# Antibody Fv variants against an archaeal HEPN domain-containing protein

The target was a HEPN domain-containing protein from Archaea.

Target sequence: MNERIKRPDTKNALSIVNAAERELNYTLKLPVNEESAFNVIRNIYECFRMLGDARLVSKGINSQDHIEQIKELETIQVKTDRPIKLINALRRIRHNINYYGYIPSKAEAEDAISIAKACFSPILESIREEMK

Starting Fv, with heavy and light chains each numbered sequentially: VH: QVQLVESGGGVVQPGRSLRLSCAASGFTFSKDAMHWVRQAPGKGLEWVAVISQKGDKKYSVDSVKGRFTISRDNSKNTLFLQMNSLRAEDTAVYYCAKYSQKPIQKEGMAVWGQGTTVTVSS VL: QSVLTQPPSVSAAPGQKVTISCSGSSSVIGDNFMSWYQQLPGTAPKLLIYDDDNRLSGIPDRFSGSKSGTSTTLGITGLQTGDEADYYCGTMDLSGPGDVFGGGTKLTVL

The two are predicted to dock like this:
Amino acid sequence: MNERIKRPDTKNALSIVNAAERELNYTLKLPVNEESAFNVIRNIYECFRMLGDARLVSKGINSQDHIEQIKELETIQVKTDRPIKLINALRRIRHNINYYGYIPSKAEAEDAISIAKACFSPILESIREEMK
Amino acid sequence: QVQLVESGGGVVQPGRSLRLSCAASGFTFSKDAMHWVRQAPGKGLEWVAVISQKGDKKYSVDSVKGRFTISRDNSKNTLFLQMNSLRAEDTAVYYCAKYSQKPIQKEGMAVWGQGTTVTVSS
Amino acid sequence: QSVLTQPPSVSAAPGQKVTISCSGSSSVIGDNFMSWYQQLPGTAPKLLIYDDDNRLSGIPDRFSGSKSGTSTTLGITGLQTGDEADYYCGTMDLSGPGDVFGGGTKLTVL
Repeated sequence: MNERIKRPDTKNALSIVNAAERELNYTLKLPVNEESAFNVIRNIYECFRMLGDARLVSKGINSQDHIEQIKELETIQVKTDRPIKLINALRRIRHNINYYGYIPSKAEAEDAISIAKACFSPILESIREEMK
Repeated sequence: QVQLVESGGGVVQPGRSLRLSCAASGFTFSKDAMHWVRQAPGKGLEWVAVISQKGDKKYSVDSVKGRFTISRDNSKNTLFLQMNSLRAEDTAVYYCAKYSQKPIQKEGMAVWGQGTTVTVSS
Repeated sequence: QSVLTQPPSVSAAPGQKVTISCSGSSSVIGDNFMSWYQQLPGTAPKLLIYDDDNRLSGIPDRFSGSKSGTSTTLGITGLQTGDEADYYCGTMDLSGPGDVFGGGTKLTVL
């Protein structure tokens, strides 16, 4: 069992959201090349995972399952410039990096950046609004 | 042409060892994780082990942990499976396999060898 | 026991259509990208379908894949005697390093 029901924790959830926003802003300033690509992708994935985690924490759910955290974002009803479901494709890339030693291309990092620019702020603002 | 060719199978008694090899050609071997998949007679496919591109990460199915060791020599384009303490249940055709290189996430195991047969019997 | 469940066998006449199902949990099927493999007698498996419904280059369009919820399906139309084989669904298990295969379905073309 990867989760435990407990009291909703809006203060902790907001802290996680703010940390994710700071980390994404830093990541988007990094140079993007063949050497940095895997870190750019991993950081972007982690920022989205943190938003999903924050949303679950705000509902009193402490999940350590990355799949559950990412799927939480897919249930959010907001308009985005690219489909939210593309975040799940980042999960597969991150899996290959972590277990298989996959070295992604610059183009894959640029696509991850595009997904982040399209999806992150609308999702973040929706989560903040839910916690008001 | 992308090709994988297994060798080293044979008939052995329980408790003995075998070393399987998989010779790779037609692609940049060091850019792919490599897998072993086995198939017992009349049975389905069972994933056995994977090794990362550089060989620094290795994982195997629980039933072979401590007995089988996956390894690779990227300078010789060769994948290995060292099988120790063999049991009757290890009797199978052993395949080496890999995913497509591009994009690695979009495809299943696209390249398979012909298989090598391991028979463990008294 | 297999996490992915397939019928042990199916059969149909030449020229007809057959479907082969593959069932599992939402965490295995719904959360992952499914593949289908053909294994002709005495040969290695051959990838047919990846990412639920994409045919690998060179695979005839009479092979198709689909996914709905906790199930994925291989469809074969215009059956030929050469289609007689074992068929496996499979996926990369994103909770760990290993791959998962269904138990296999034997297709007989009568």

Every structure and binding outcome described here came from computation, and none was measured experimentally.

## 1. Heavy tyrosine 59 to methionine

Mutating heavy tyrosine 59 to methionine sharply reduced predicted binding relative to the starting Fv, which remained the parent sequence. In CDR-H2, Tyr59 had rested against target Tyr99. The variant could not be placed reliably, so it is only an inference that flexible methionine filled this site poorly.

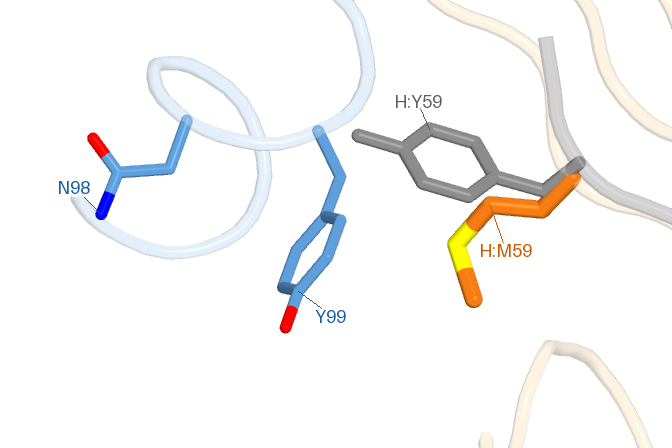
Heavy tyrosine 59 (gray) to methionine (orange), with the variant overlaid on the parent pose near target Asn98 and Tyr99 (blue). Here and below, any dashes link polar atoms that lie close in one sampled model; the text counts only contacts that most of the models share.

## 2. Light proline 97 to asparagine

The light proline 97 to asparagine variant ranked far worse than the parent sequence. Pro97, in CDR-L3, had contacted target Tyr99 and hydrogen-bonded through its backbone to target Tyr100. No dependable complex emerged with asparagine. Proline restricts backbone rotation and may have held the loop in shape for both contacts.

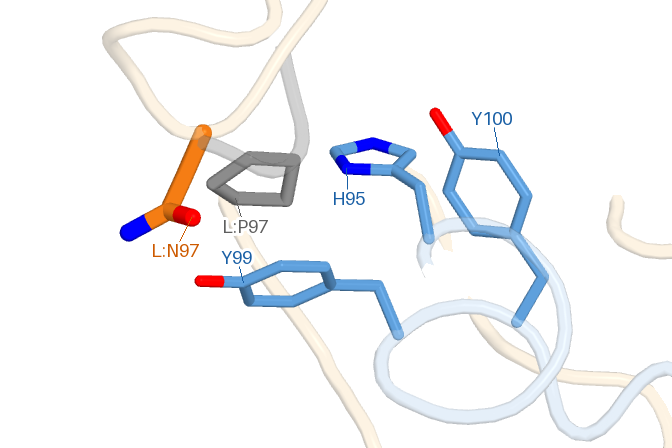
Light proline 97 to asparagine, overlaid on the parent pose with target His95, Tyr99 and Tyr100.

## 3. Heavy valine 50 to leucine

Changing heavy valine 50 to leucine was predicted to be deleterious. Val50, in CDR-H2, had lain against target Tyr100. Leucine is also nonpolar but reaches farther and might have crowded the ring, although the variant's binding geometry was too uncertain to confirm this.

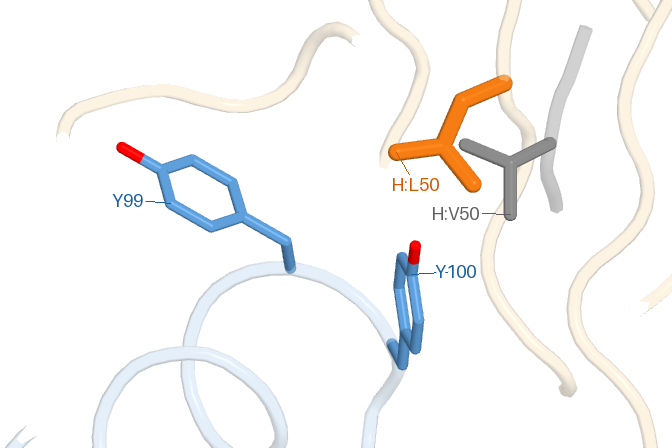
Heavy valine 50 to leucine, beside target Tyr99 and Tyr100.

## 4. Light glycine 96 to tyrosine

Predicted affinity fell steeply on mutating light glycine 96 to tyrosine. The backbone of this CDR-L3 glycine had formed a hydrogen bond with target His95, and the variant gave no trustworthy model for comparison. A large ring may have lacked room, or the loop may have needed backbone angles most accessible to glycine.

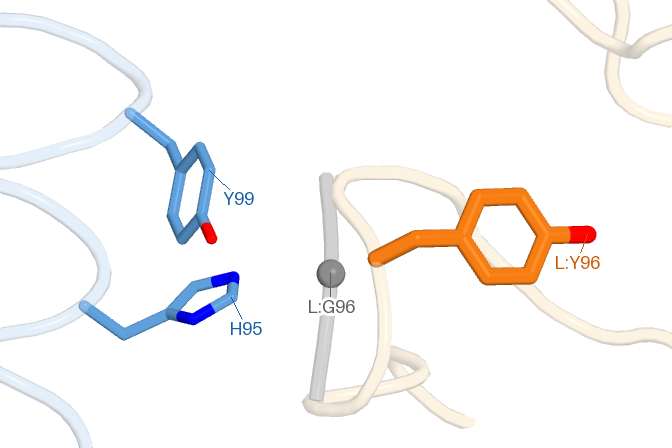
Light glycine 96 to tyrosine, overlaid on the parent pose with target His95 and Tyr99.

## 5. Light proline 97 to arginine

Mutating light proline 97 to arginine produced a poorer predicted binder. Its placement was uncertain, leaving the fate of the contacts with target Tyr99 and Tyr100 unknown. Both a neutral amide and a long cation had now fared badly here, consistent with a role for proline's compact, rigid ring.

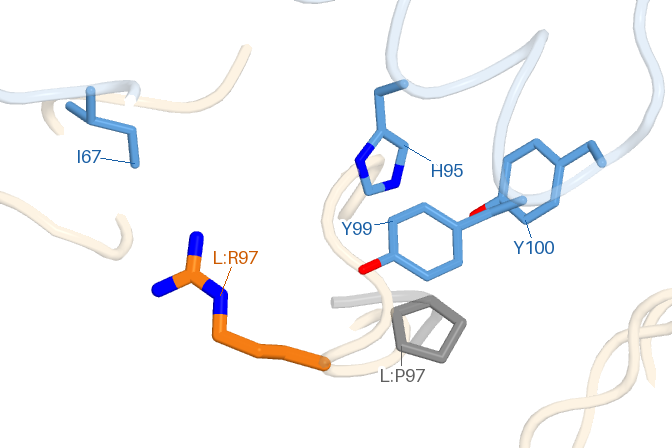
Light proline 97 to arginine, overlaid on the parent pose with target Ile67, His95, Tyr99 and Tyr100.

## 6. Heavy proline 103 to glycine

The heavy proline 103 to glycine variant ranked better and became the parent sequence. Pro103, in CDR-H3, had made no consistent target contact, while glycine just grazed target Glu108 and Asp111. In CDR-H2, heavy Gln53 traded a backbone hydrogen bond with target Tyr100 for a bond to the backbone of target Ile103, which heavy Lys54 also contacted. Since glycine touched so little, the benefit may have come from letting CDR-H3 settle differently.

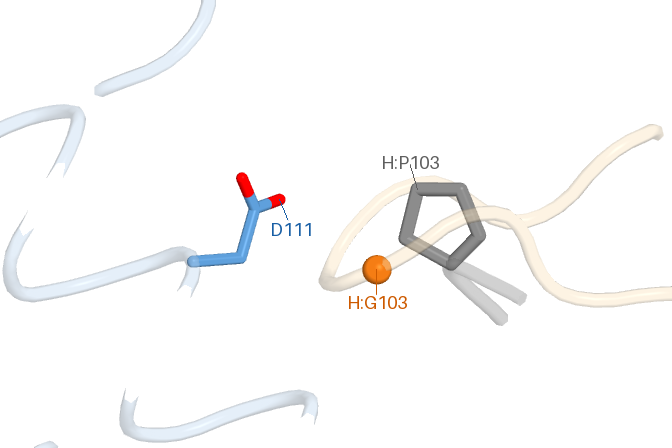
Heavy proline 103 to glycine, with the previous binder overlaid on the new pose near target Asp111.

## 7. Light aspartate 31 to lysine

Predicted binding was reduced by the light aspartate 31 to lysine mutation. Asp31, in CDR-L1, had touched target Ile67 and made backbone hydrogen bonds to target Asn88 and Arg91. Lysine kept only the Ile67 contact, and light Phe33 parted from target Ala89. A positive charge near target Arg91 plausibly displaced the loop, outweighing a new hydrogen bond between heavy Gln101 and target Glu108.

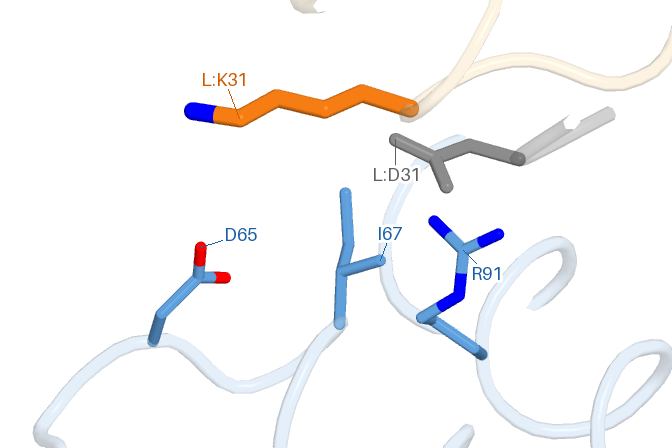
Light aspartate 31 to lysine, with target Asp65, Ile67 and Arg91.

## 8. Heavy lysine 106 to leucine

Changing heavy lysine 106 to leucine was predicted to be beneficial, and the mutation was carried forward. This CDR-H3 lysine had only brushed target Arg92, Asn96 and Tyr102, whereas leucine settled against Arg92. It probably suited the hydrocarbon part of arginine while removing repulsion between like charges. Heavy Gln53 also returned to the backbone of target Tyr100, and the CDR-H2 contacts with target Ile103 lapsed.

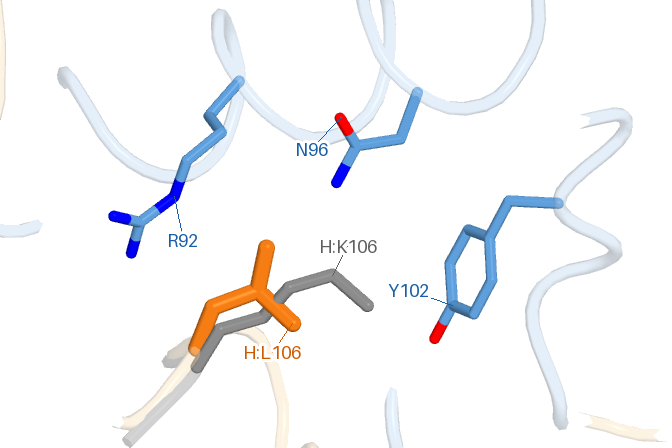
Heavy lysine 106 to leucine, with target Arg92, Asn96 and Tyr102.

## 9. Heavy isoleucine 104 to tyrosine

The heavy isoleucine 104 to tyrosine variant ranked worse. From CDR-H3, Ile104 had nestled among the target's helical residues Ala89, Leu90, Ile93, Glu108, Asp111, Ala112 and Ile115, its backbone hydrogen-bonded to Asp111. Tyrosine reached only target Ile93 and Glu108, and the backbone bond moved to Glu108. The salt bridge from light Asp53 to target Lys85 also disappeared. This largely nonpolar pocket appeared to fit a branched aliphatic group better than a long aromatic one.

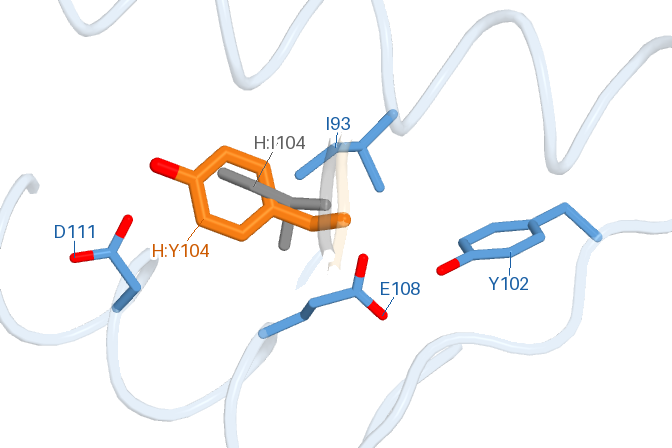
Heavy isoleucine 104 to tyrosine, with the previous binder overlaid on the new pose near target Ile93, Tyr102, Glu108 and Asp111.

## 10. Light asparagine 32 to glutamine

With the mutation of light asparagine 32 to glutamine, predicted affinity fell. Asn32, in CDR-L1, had skimmed target Arg91, while the longer amide made no lasting contact. Across the interface, heavy-chain contacts shifted from target Tyr100 toward Ile103. A similar shift had accompanied the gain in variant 6, so the contacts did not explain this result.

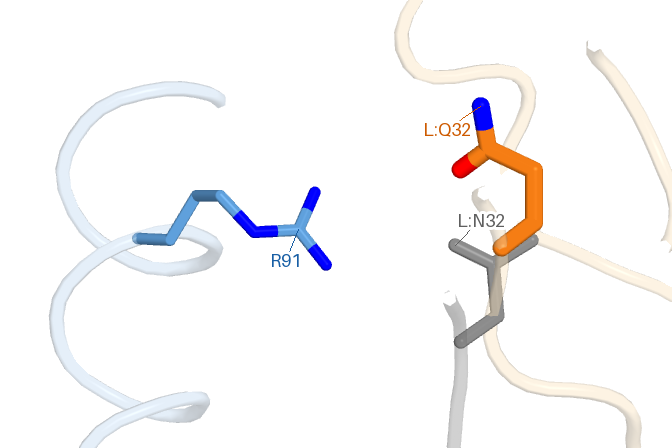
Light asparagine 32 to glutamine, beside target Arg91.

## 11. Heavy histidine 35 to aspartate

Mutating heavy histidine 35 to aspartate was predicted to be neutral, and the parent sequence was retained. His35, in CDR-H1, had made only marginal contact with target Tyr100 in this parent, and aspartate made none that persisted. Heavy Ala33 left that ring as heavy Lys57 met it. The histidine apparently contributed little, or the rearrangement compensated for its loss.

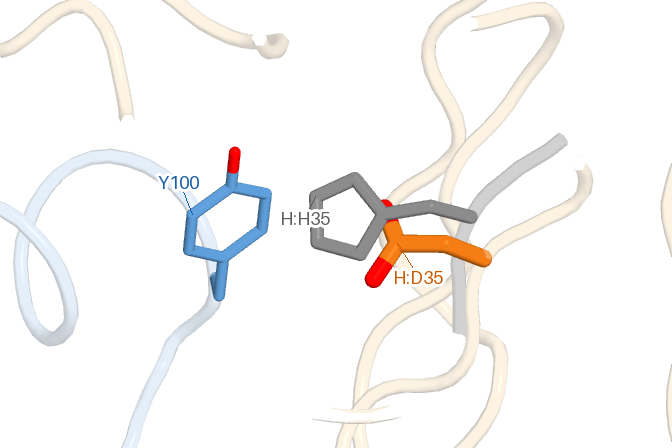
Heavy histidine 35 to aspartate, beside target Tyr100.

## 12. Heavy leucine 106 to glutamine

Predicted binding was essentially unchanged by heavy leucine 106 to glutamine, so leucine stayed. Glutamine preserved the packing against target Arg92, added a backbone hydrogen bond to it and hydrogen-bonded to target Asn96. However, light Met92 lost contact with both residues, and light Asp31 lost its bond to target Asn88. The gains and losses may have cancelled.

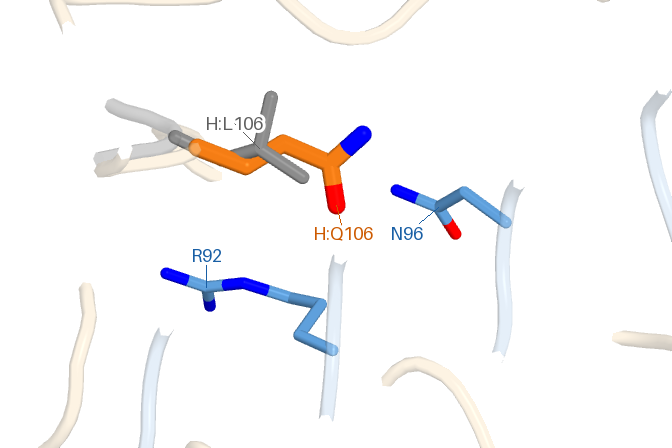
Heavy leucine 106 to glutamine, with target Arg92 and Asn96.

## 13. Heavy leucine 106 to glutamate

The heavy leucine 106 to glutamate variant was a poorer predicted binder. Glutamate lay against target Arg92 as leucine had, adding a salt bridge to it and a hydrogen bond to target Asn96. Meanwhile, heavy Gln101 left target Tyr102, and light Asp31 lost its bond to target Asn88. The salt bridge may not have repaid the cost of stripping water from a carboxylate, particularly as light Asp51 already paired with that arginine.

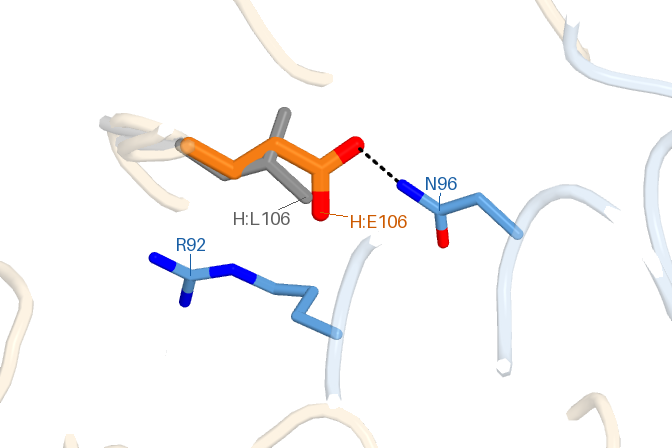
Heavy leucine 106 to glutamate, with target Arg92 and Asn96.

## 14. Light methionine 92 to glutamine

Predicted affinity rose on mutating light methionine 92 to glutamine, and this variant became the parent sequence. Met92, in CDR-L3, had packed against target Arg92, His95, Asn96 and Tyr100. Glutamine replaced this packing with a hydrogen bond to Asn96. Elsewhere, heavy Gln53 gained contact with target Tyr102, and heavy Ile104 lost contact with target Glu108. A matched pair of amides seemed to suit this polar patch better than broad nonpolar contact.

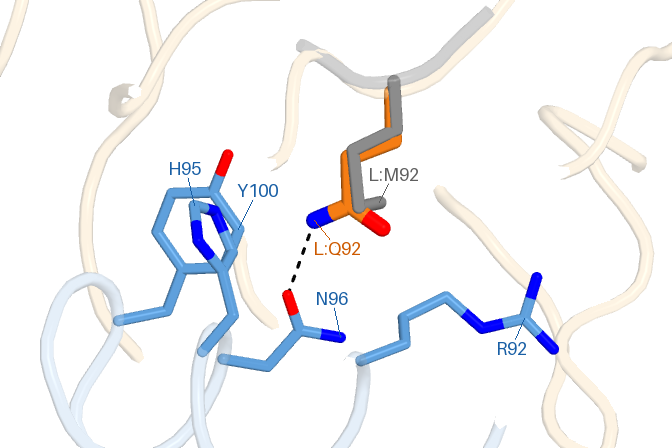
Light methionine 92 to glutamine, with target Arg92, His95, Asn96 and Tyr100.

## 15. Light glutamine 92 to valine

Changing light glutamine 92 to valine was predicted to be deleterious, so glutamine was kept. Valine, shorter and without a polar side-chain group, lost the hydrogen bond to target Asn96 and scarcely reached target Arg92. This supported the idea that reach and polarity mattered here, although several heavy-chain contacts also rearranged.

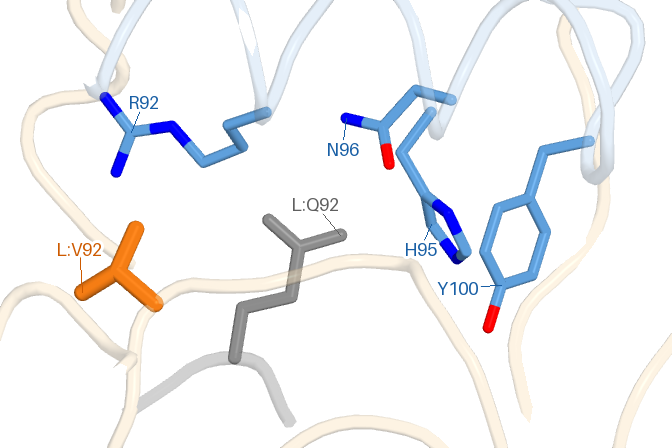
Light glutamine 92 to valine, with target Arg92, His95, Asn96 and Tyr100.

## 16. Heavy tyrosine 59 to leucine

Mutating heavy tyrosine 59 to leucine improved predicted binding, and the mutation was kept. Tyrosine had leaned on target Tyr99 and hydrogen-bonded to its backbone, whereas leucine engaged target Tyr100. Heavy Lys57 joined it there as heavy Ala33, Val50 and Ser52 lost contact, and heavy Lys54 reached target Ile103. Branched leucine may have offered a better-defined packing surface than methionine in variant 1, but the two were tried in different parent sequences.

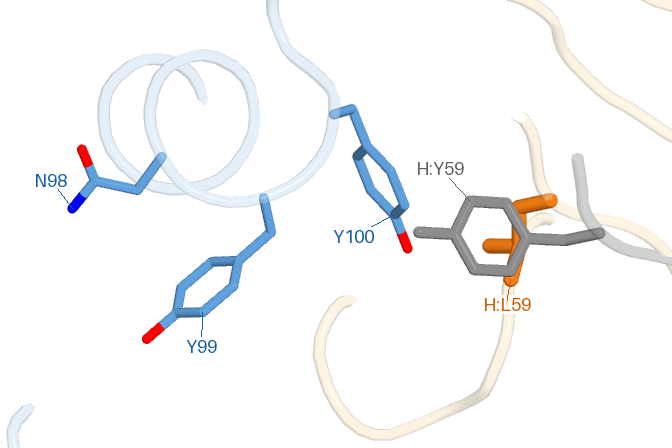
Heavy tyrosine 59 to leucine, with target Asn98, Tyr99 and Tyr100.

## The highest-ranked design

The best design combined heavy proline 103 to glycine, heavy lysine 106 to leucine, light methionine 92 to glutamine and heavy tyrosine 59 to leucine. It ranked far better than the starting Fv, and its interface was predicted with confidence.

Final sequence: VH: QVQLVESGGGVVQPGRSLRLSCAASGFTFSKDAMHWVRQAPGKGLEWVAVISQKGDKKLSVDSVKGRFTISRDNSKNTLFLQMNSLRAEDTAVYYCAKYSQKGIQLEGMAVWGQGTTVTVSS VL: QSVLTQPPSVSAAPGQKVTISCSGSSSVIGDNFMSWYQQLPGTAPKLLIYDDDNRLSGIPDRFSGSKSGTSTTLGITGLQTGDEADYYCGTQDLSGPGDVFGGGTKLTVL

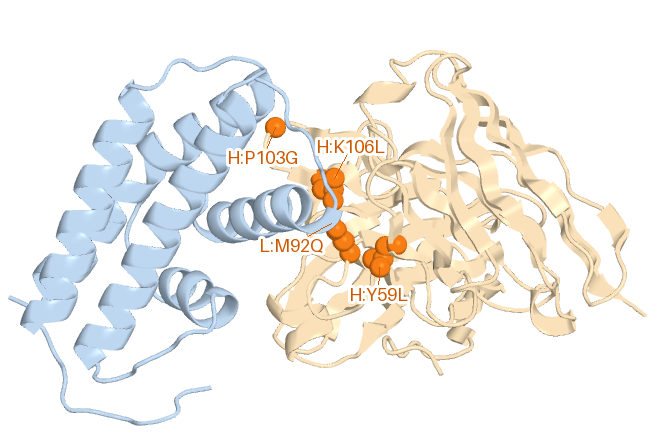
The whole final complex, with the target pale blue, the binder pale orange and side chains that differ from the start as orange spheres.

## What the predictions favored

In CDR-H3, the predictions favored branched, aliphatic Ile104 in the target pocket around Leu90, Ile93 and Ile115, preceded by flexible glycine at heavy 103. Heavy 106 did best with uncharged leucine or glutamine against target Arg92. In CDR-H2, Leu59 and Lys57 covered target Tyr100, while Gln53 and Lys54 met target Ile103.

On the light chain, the models preferred an amide at position 92 that could reach target Asn96, and aspartate over lysine at position 31. Light Asp51 and Asp53 paired with target Arg92 and Lys85, respectively, and light Phe33 and Leu94 added nonpolar packing around target Arg92, though these positions were never varied.

The predictions argued against tyrosine at heavy 104, either charge at heavy 106 and lengthening light Asn32. In the starting background, they also disfavored methionine at heavy 59, leucine at heavy 50 and the replacements tried for light Gly96 and Pro97. Fit and local chemistry appeared to matter more to predicted binding than simply adding hydrogen bonds or salt bridges.